Biochemist: The target is the nucleoid-associated protein TDE_1548 from Treponema, and the site spans helices and strands.

Target sequence: MKNAKEIQAKIANIKSDLDQEVVEGVSGGGLVKIRLKGSFEVESIFLDPIAVDNRDVPMLQDLVRAAHNDAVAKLKELLQNKLGPLASLAGGLPF

Starting nanobody sequence: QVQLQESGGGLVQAGGSLRLSCTTSGFTSDITVISWFRQAPGEEREFVGAILLSSGMTDYADSVKGRFTISRDNAKNTFYLQMNSLKTEDTAVYYCAAWVGGFALSRSDGGYVYWGQGTQVTVSS

Computed backbone of the complex, before any changes:
């Protein structure tokens, strides 16, 4: 029988580690960069002035969405790598 | 196996500058992050800054942001910590450390696999 307290402690350690980790999502070849903490909090946003064109706001919106989604994908992969076998025990990841 | 060697430490006056080097050797192709940590006497080791090799993304501790810069010499497998506007509080042994695998910067020392021996930086008033 697996020790539920041992599993919960490992998950807590993973959460603690994630609080100290940062990923960066990128779109437009570097025109937009978004940093997320392991807690999914946005830490910073970089917009290259070249990407800021008031005549094409939809393009900037697309770049921002793409950079954010890229950062989220990296966080999901980071979480999967840290959980490893534990992901199966926890019923898998929601993504 | 990866080996790290710091150099460039020494005595410097407050307000001065110093550049530390971290030279990597061995099977370095798996290194994804190079970081700097420091430890003052009687203190815990603290994060200084890091660089993600794939993108050049950098991250710095608040206490050094704007004063310290990490850079890489692509030709020599050498990483630099440029330290400007030095303060007496920056006195410490400085370590470089390497992370293998992944794509995130970590501010915690617990996951770094390879460590240098350290170089002493002393800032006098």

How do they meet?

Structural biologist: Numbering each chain sequentially, the binder's CDR2 lies against target strand residues V22, E24 and R35, while CDR3 runs along target Q20 and V22 and reaches the helix bearing L78. All structures and binding effects here are computed, with no experimental test.

Biochemist: What does the binder substitution F103->N do?

Structural biologist: It is predicted to be damaging relative to the parent sequence, meaning the best design so far. In CDR3, F103 rests against target V23, K74, E77 and L78. Small, polar asparagine probably covers that surface poorly, though the variant has no reliable modeled placement.

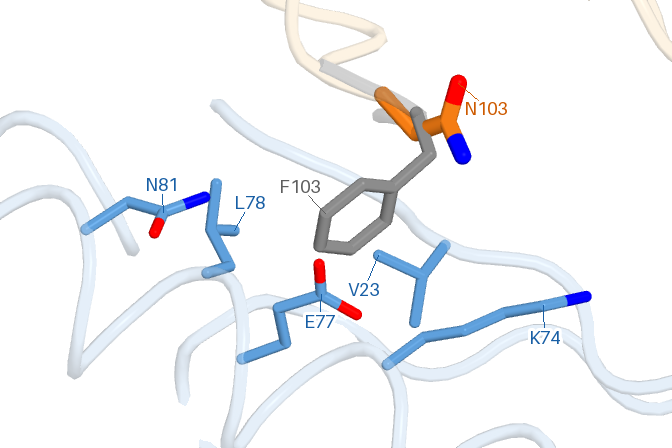
F103->N overlaid on the parent pose near target V23 and L78, with the old side chain gray, the new orange and target residues blue. Throughout, dashed lines are the polar contacts of just the one model drawn; the text counts only contacts that most of the models share.

Biochemist: And F103->I with L105->Y and S108->N, all in CDR3?

Structural biologist: This variant underperforms in silico. Besides removing the phenylalanine, it alters L105, whose backbone hydrogen-bonds to target V22, and S108, which touches target Q20. The new contacts are uncertain, and no single substitution can be blamed.

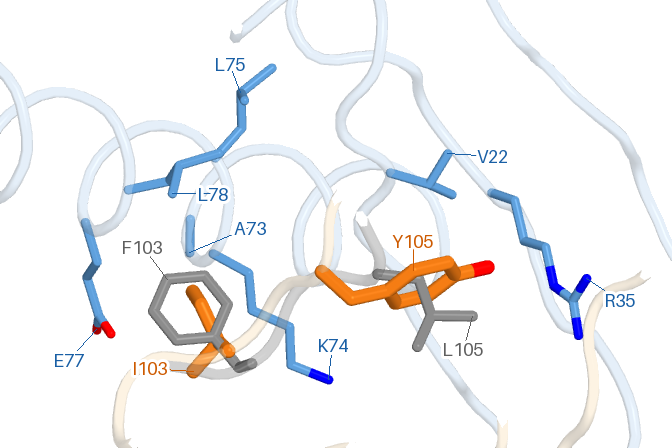
F103->I and L105->Y near target V22, K74 and L78.

Biochemist: What about F103->L alone?

Structural biologist: Predicted affinity is lower. Leucine keeps the hydrophobic character but yields no dependable pose, suggesting that in this parent sequence it cannot reproduce the ring's fit against the target helix.

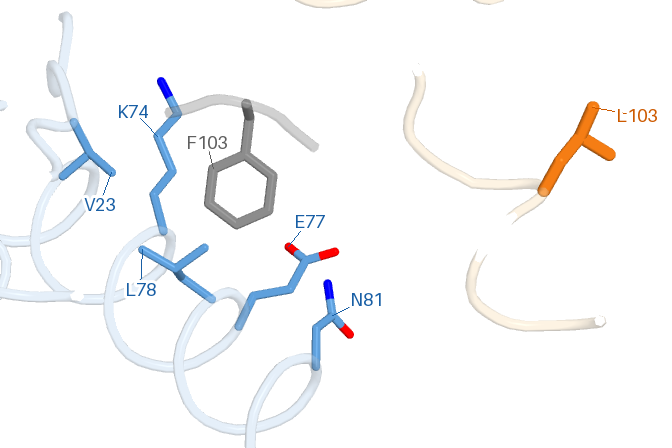
F103->L on the parent pose, near target K74, E77 and L78.

Biochemist: How does T32->V in CDR1 fare?

Structural biologist: It underperforms in silico. Valine trades a hydroxyl for a methyl, but binder T32 has no consistent target contact, so the interface doesn't explain the loss.

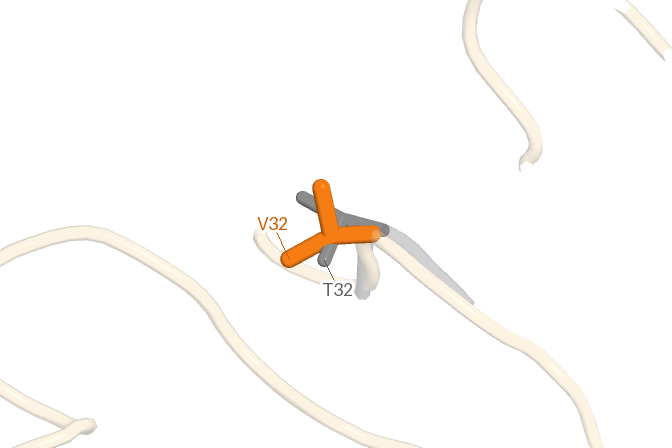
T32->V on the parent pose, with no target residue nearby.

Biochemist: And M57->Y, D59->Y and S106->R together?

Structural biologist: The combination is predicted to be damaging. In CDR2, M57 lies across target V22, E24 and R35, and D59 sits near target E43; in CDR3, S106 grazes target Q20 and E21. Three bulkier side chains may crowd the interface.

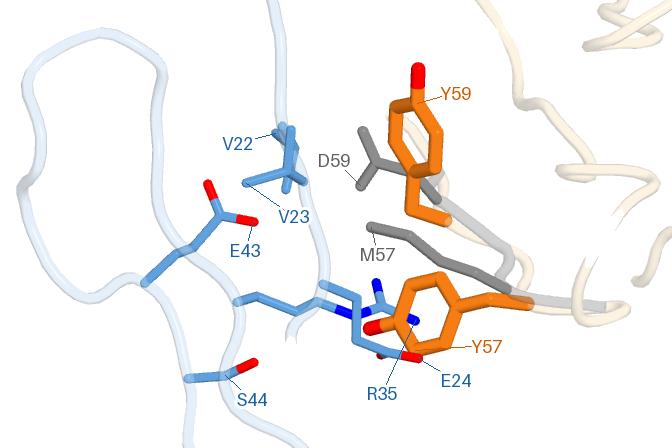
M57->Y and D59->Y on the parent pose, near target E24, R35 and E43.

Biochemist: What happens with R107->L in CDR3?

Structural biologist: Predicted affinity drops. Binder R107 forms a backbone hydrogen bond with target Q20 and a salt bridge with target E43. Leucine cannot supply that charge pairing, a likely cause.

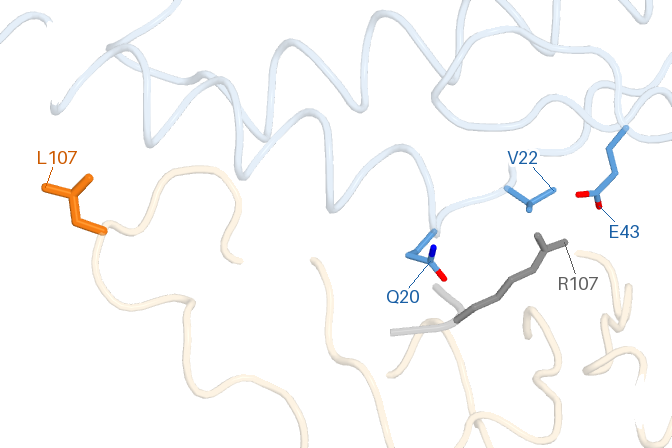
R107->L on the parent pose, near target Q20 and E43.

Biochemist: And T58->E in CDR2?

Structural biologist: It is predicted to be advantageous and enters the parent sequence. Both residues hydrogen-bond through the backbone to target R35, while binder F103 loses its packing against target V23 and L78. A negative charge near R35 may help, but the contacts don't establish why the variant gains.

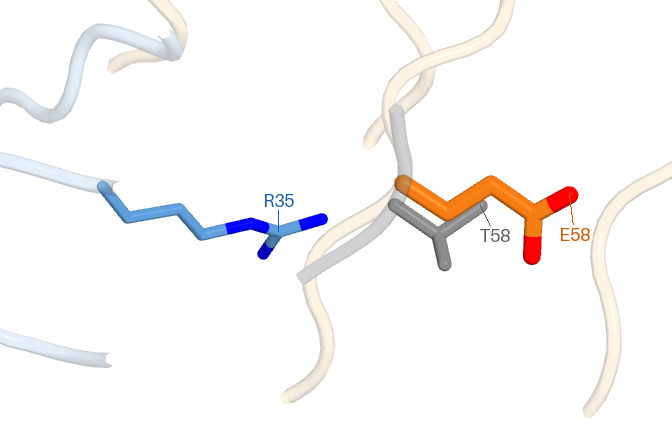
T58->E beside target R35.

Biochemist: With E58 in place, what does M57->N do?

Structural biologist: Predicted affinity is much lower. Binder M57 now spans target V22, V23, E24 and R35. Shorter, polar asparagine probably cannot match methionine's flexible, nonpolar reach across these strands.

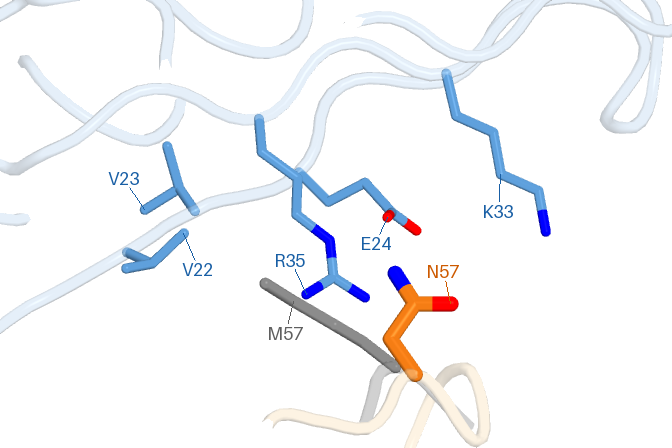
M57->N on the parent pose, near target V22, E24 and R35.

Biochemist: How about M57->F, E58->T and V100->T?

Structural biologist: That variant underperforms badly in silico. It puts a rigid ring where methionine meets the target strands, reverses the favorable substitution at 58, and changes a CDR3 valine with no stable target contact. Their shares of the loss cannot be separated.

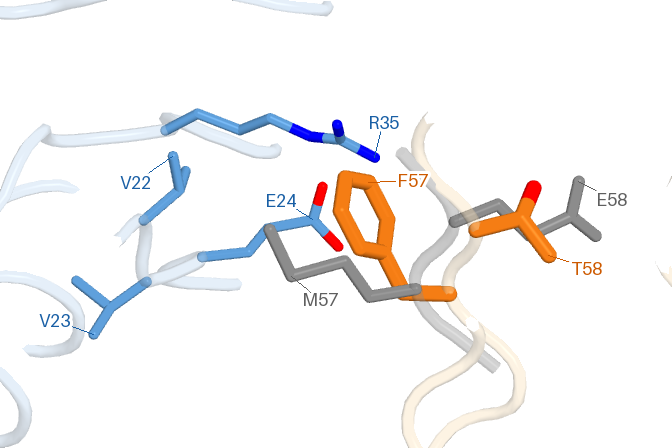
M57->F and E58->T on the parent pose, near target E24 and R35.

Biochemist: And D59->L?

Structural biologist: It is predicted to be severely damaging. Binder D59 is close to the similarly charged target E43, so removing its charge might seem helpful. However, target R35 is also nearby, and leucine may forfeit an attraction to it.

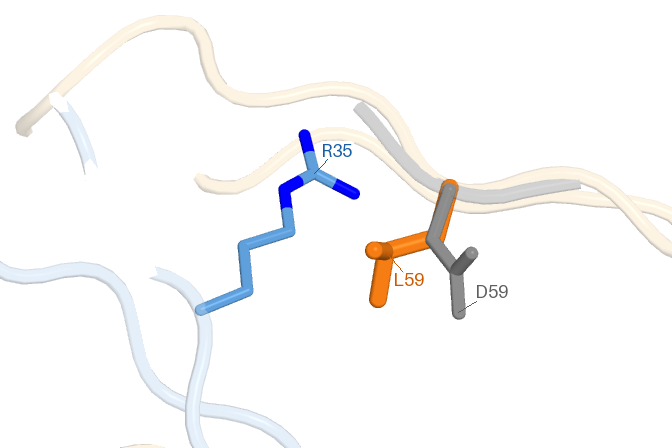
D59->L on the parent pose, beside target R35.

Biochemist: What does S106->M do?

Structural biologist: Predicted affinity falls sharply. Binder S106 only brushes target Q20 and E21. A long, nonpolar side chain may suit that polar spot poorly, though such light contact explains little.

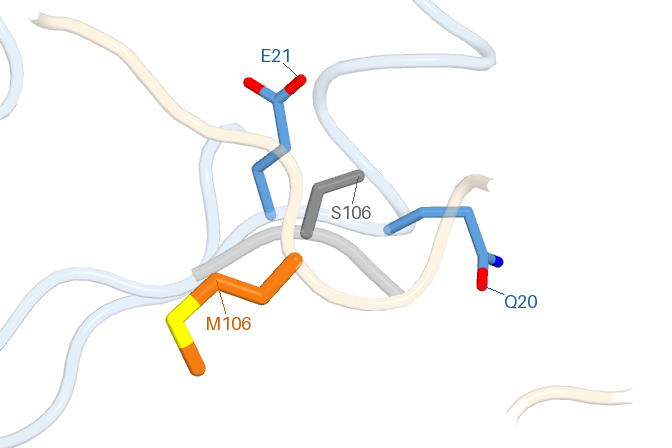
S106->M on the parent pose, near target Q20 and E21.

Biochemist: What about D59->S?

Structural biologist: It underperforms greatly in silico. With small, polar serine and hydrophobic leucine both losing, the carboxylate itself seems to matter, despite neighboring target E43.

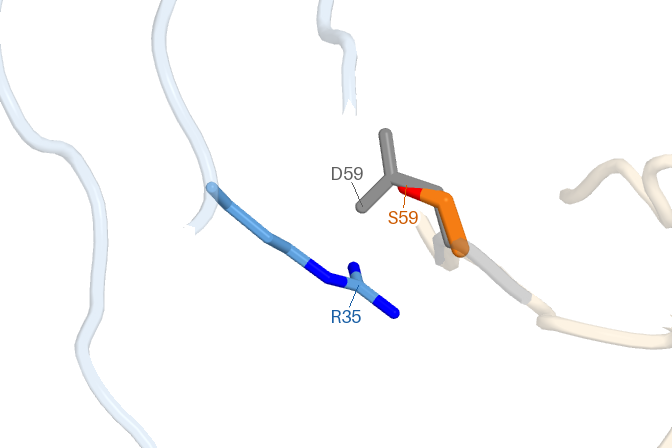
D59->S on the parent pose, beside target R35.

Biochemist: And A104->R in CDR3?

Structural biologist: Predicted affinity is far lower. The binder's alanine tucks its methyl against target L78, a hydrophobic contact that probably accommodates a long, charged arginine poorly.

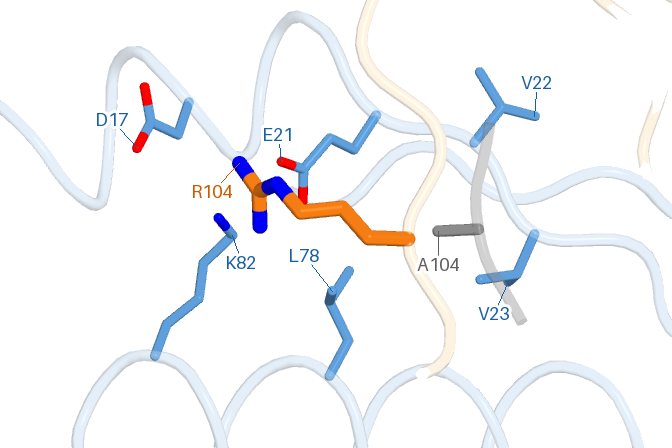
A104->R on the parent pose, near target E21, L78 and K82.

Biochemist: How do S106->Y, R107->K and S108->K fare together?

Structural biologist: They are predicted to be highly damaging. This binder stretch normally meets target Q20, E21 and E43. Enlarging both serines while shortening the arginine could disturb its fit, but the new arrangement is unresolved.

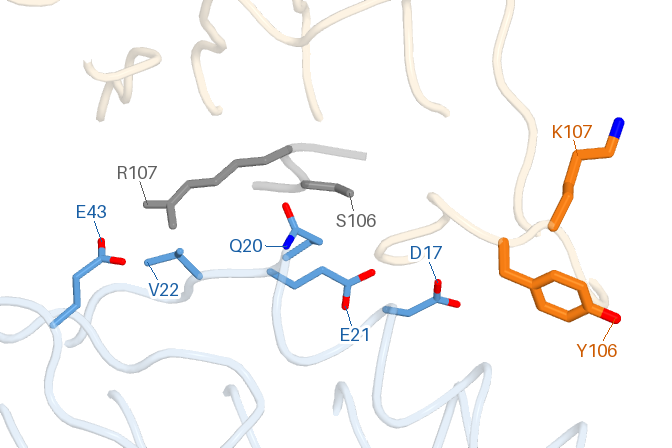
S106->Y and R107->K on the parent pose, near target Q20, E21 and E43.

Biochemist: And R107->K by itself?

Structural biologist: It too underperforms by a wide margin in silico. Lysine retains the positive charge, so the salt bridge to target E43 may depend on arginine's reach and its flat, hydrogen-bonding guanidinium group.

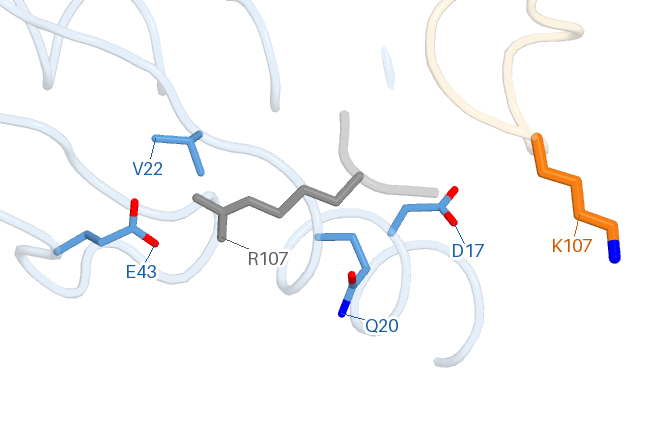
R107->K on the parent pose, near target Q20 and E43.

Biochemist: What about E58->Q, R107->H and S108->N?

Structural biologist: Predicted affinity is much lower. The binder loses a negative charge near target R35, offers target E43 a short, mostly neutral histidine, and grows bulkier beside target Q20. Any of these could contribute.

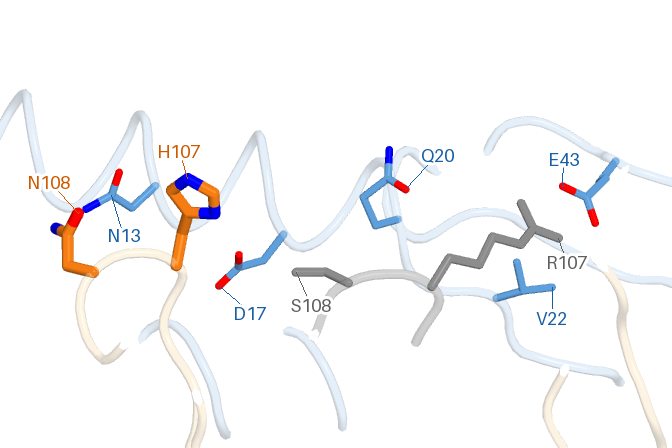
R107->H and S108->N on the parent pose, near target Q20 and E43.

Biochemist: And M57->R?

Structural biologist: This is predicted to be strongly damaging. Arginine brings positive charge near target R35, where methionine provides nonpolar packing. Like asparagine, it may be too polar for this strand surface.

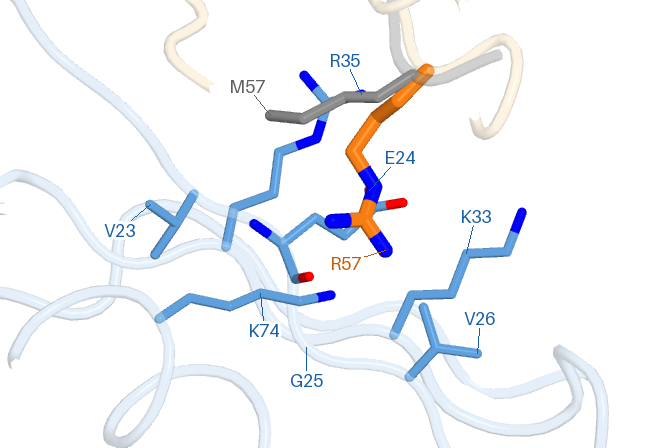
M57->R on the parent pose, near target E24, K33 and R35.

Biochemist: What does L105->I do?

Structural biologist: It outperforms the parent sequence by a wide margin in silico and is kept alongside E58. The backbone hydrogen bond with target V22 persists, and binder R107 now also packs against V22. Beta-branched isoleucine favors an extended backbone, which may steady CDR3 along the target strand.

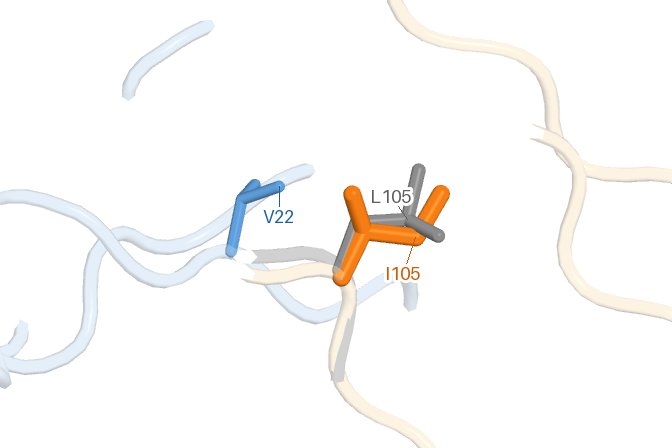
L105->I beside target V22.

Biochemist: And F103->L, G110->R and V113->D in CDR3?

Structural biologist: Predicted affinity is higher, and all three are kept. F103, by now resting only on target K74, gives way to a leucine against target E77, L78 and N81. Where G110 had no lasting contact, R110 forms a salt bridge with target D17. Neither residue at 113 steadily engages the target, while binder W99 gains packing against target E21. Leucine alone was unfavorable earlier, so context may matter, and no substitution can take sole credit.

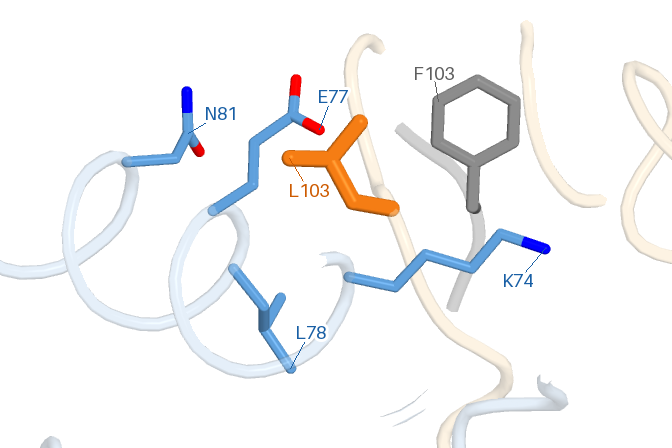
F103->L near target K74, E77, L78 and N81.

Biochemist: Which design comes out best overall?

Structural biologist: That last variant, carrying T58->E, F103->L, L105->I, G110->R and V113->D. Its predicted affinity is far higher than the starting design's, and its interface is modeled with confidence.

Final sequence: QVQLQESGGGLVQAGGSLRLSCTTSGFTSDITVISWFRQAPGEEREFVGAILLSSGMEDYADSVKGRFTISRDNAKNTFYLQMNSLKTEDTAVYYCAAWVGGLAISRSDRGYDYWGQGTQVTVSS

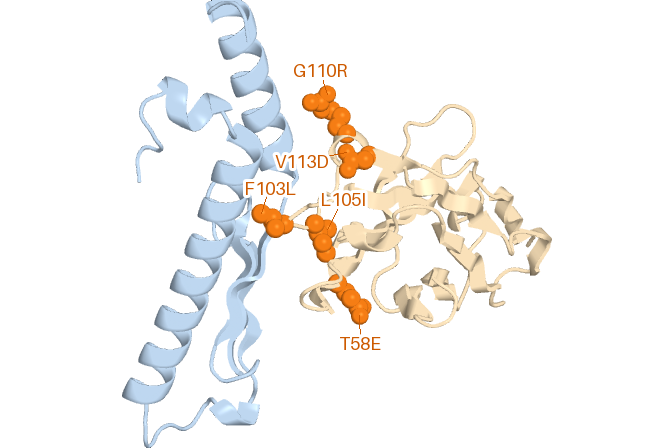
The final complex, with the target pale blue, the binder pale orange and side chains differing from the start as orange spheres.

Biochemist: So what does this target want from a binder?

Structural biologist: The predictions favor a CDR3 whose backbone pairs with target Q20 and V22, with isoleucine at 105 and arginine at 107 reaching target E43. Binder 103 and 104 offer the target helix a hydrophobic side chain and a small alanine. Binder R110 adds a charge pair with target D17, though its benefit is not isolated.

In CDR2, they favor flexible methionine at 57 and acidic residues at 58 and 59, with D59 forming a salt bridge to target R35 in the final model. They argue against polar replacements at binder 57 or 103, neutralizing 59, long side chains at 104 or 106, and even the conservative T32->V and R107->K.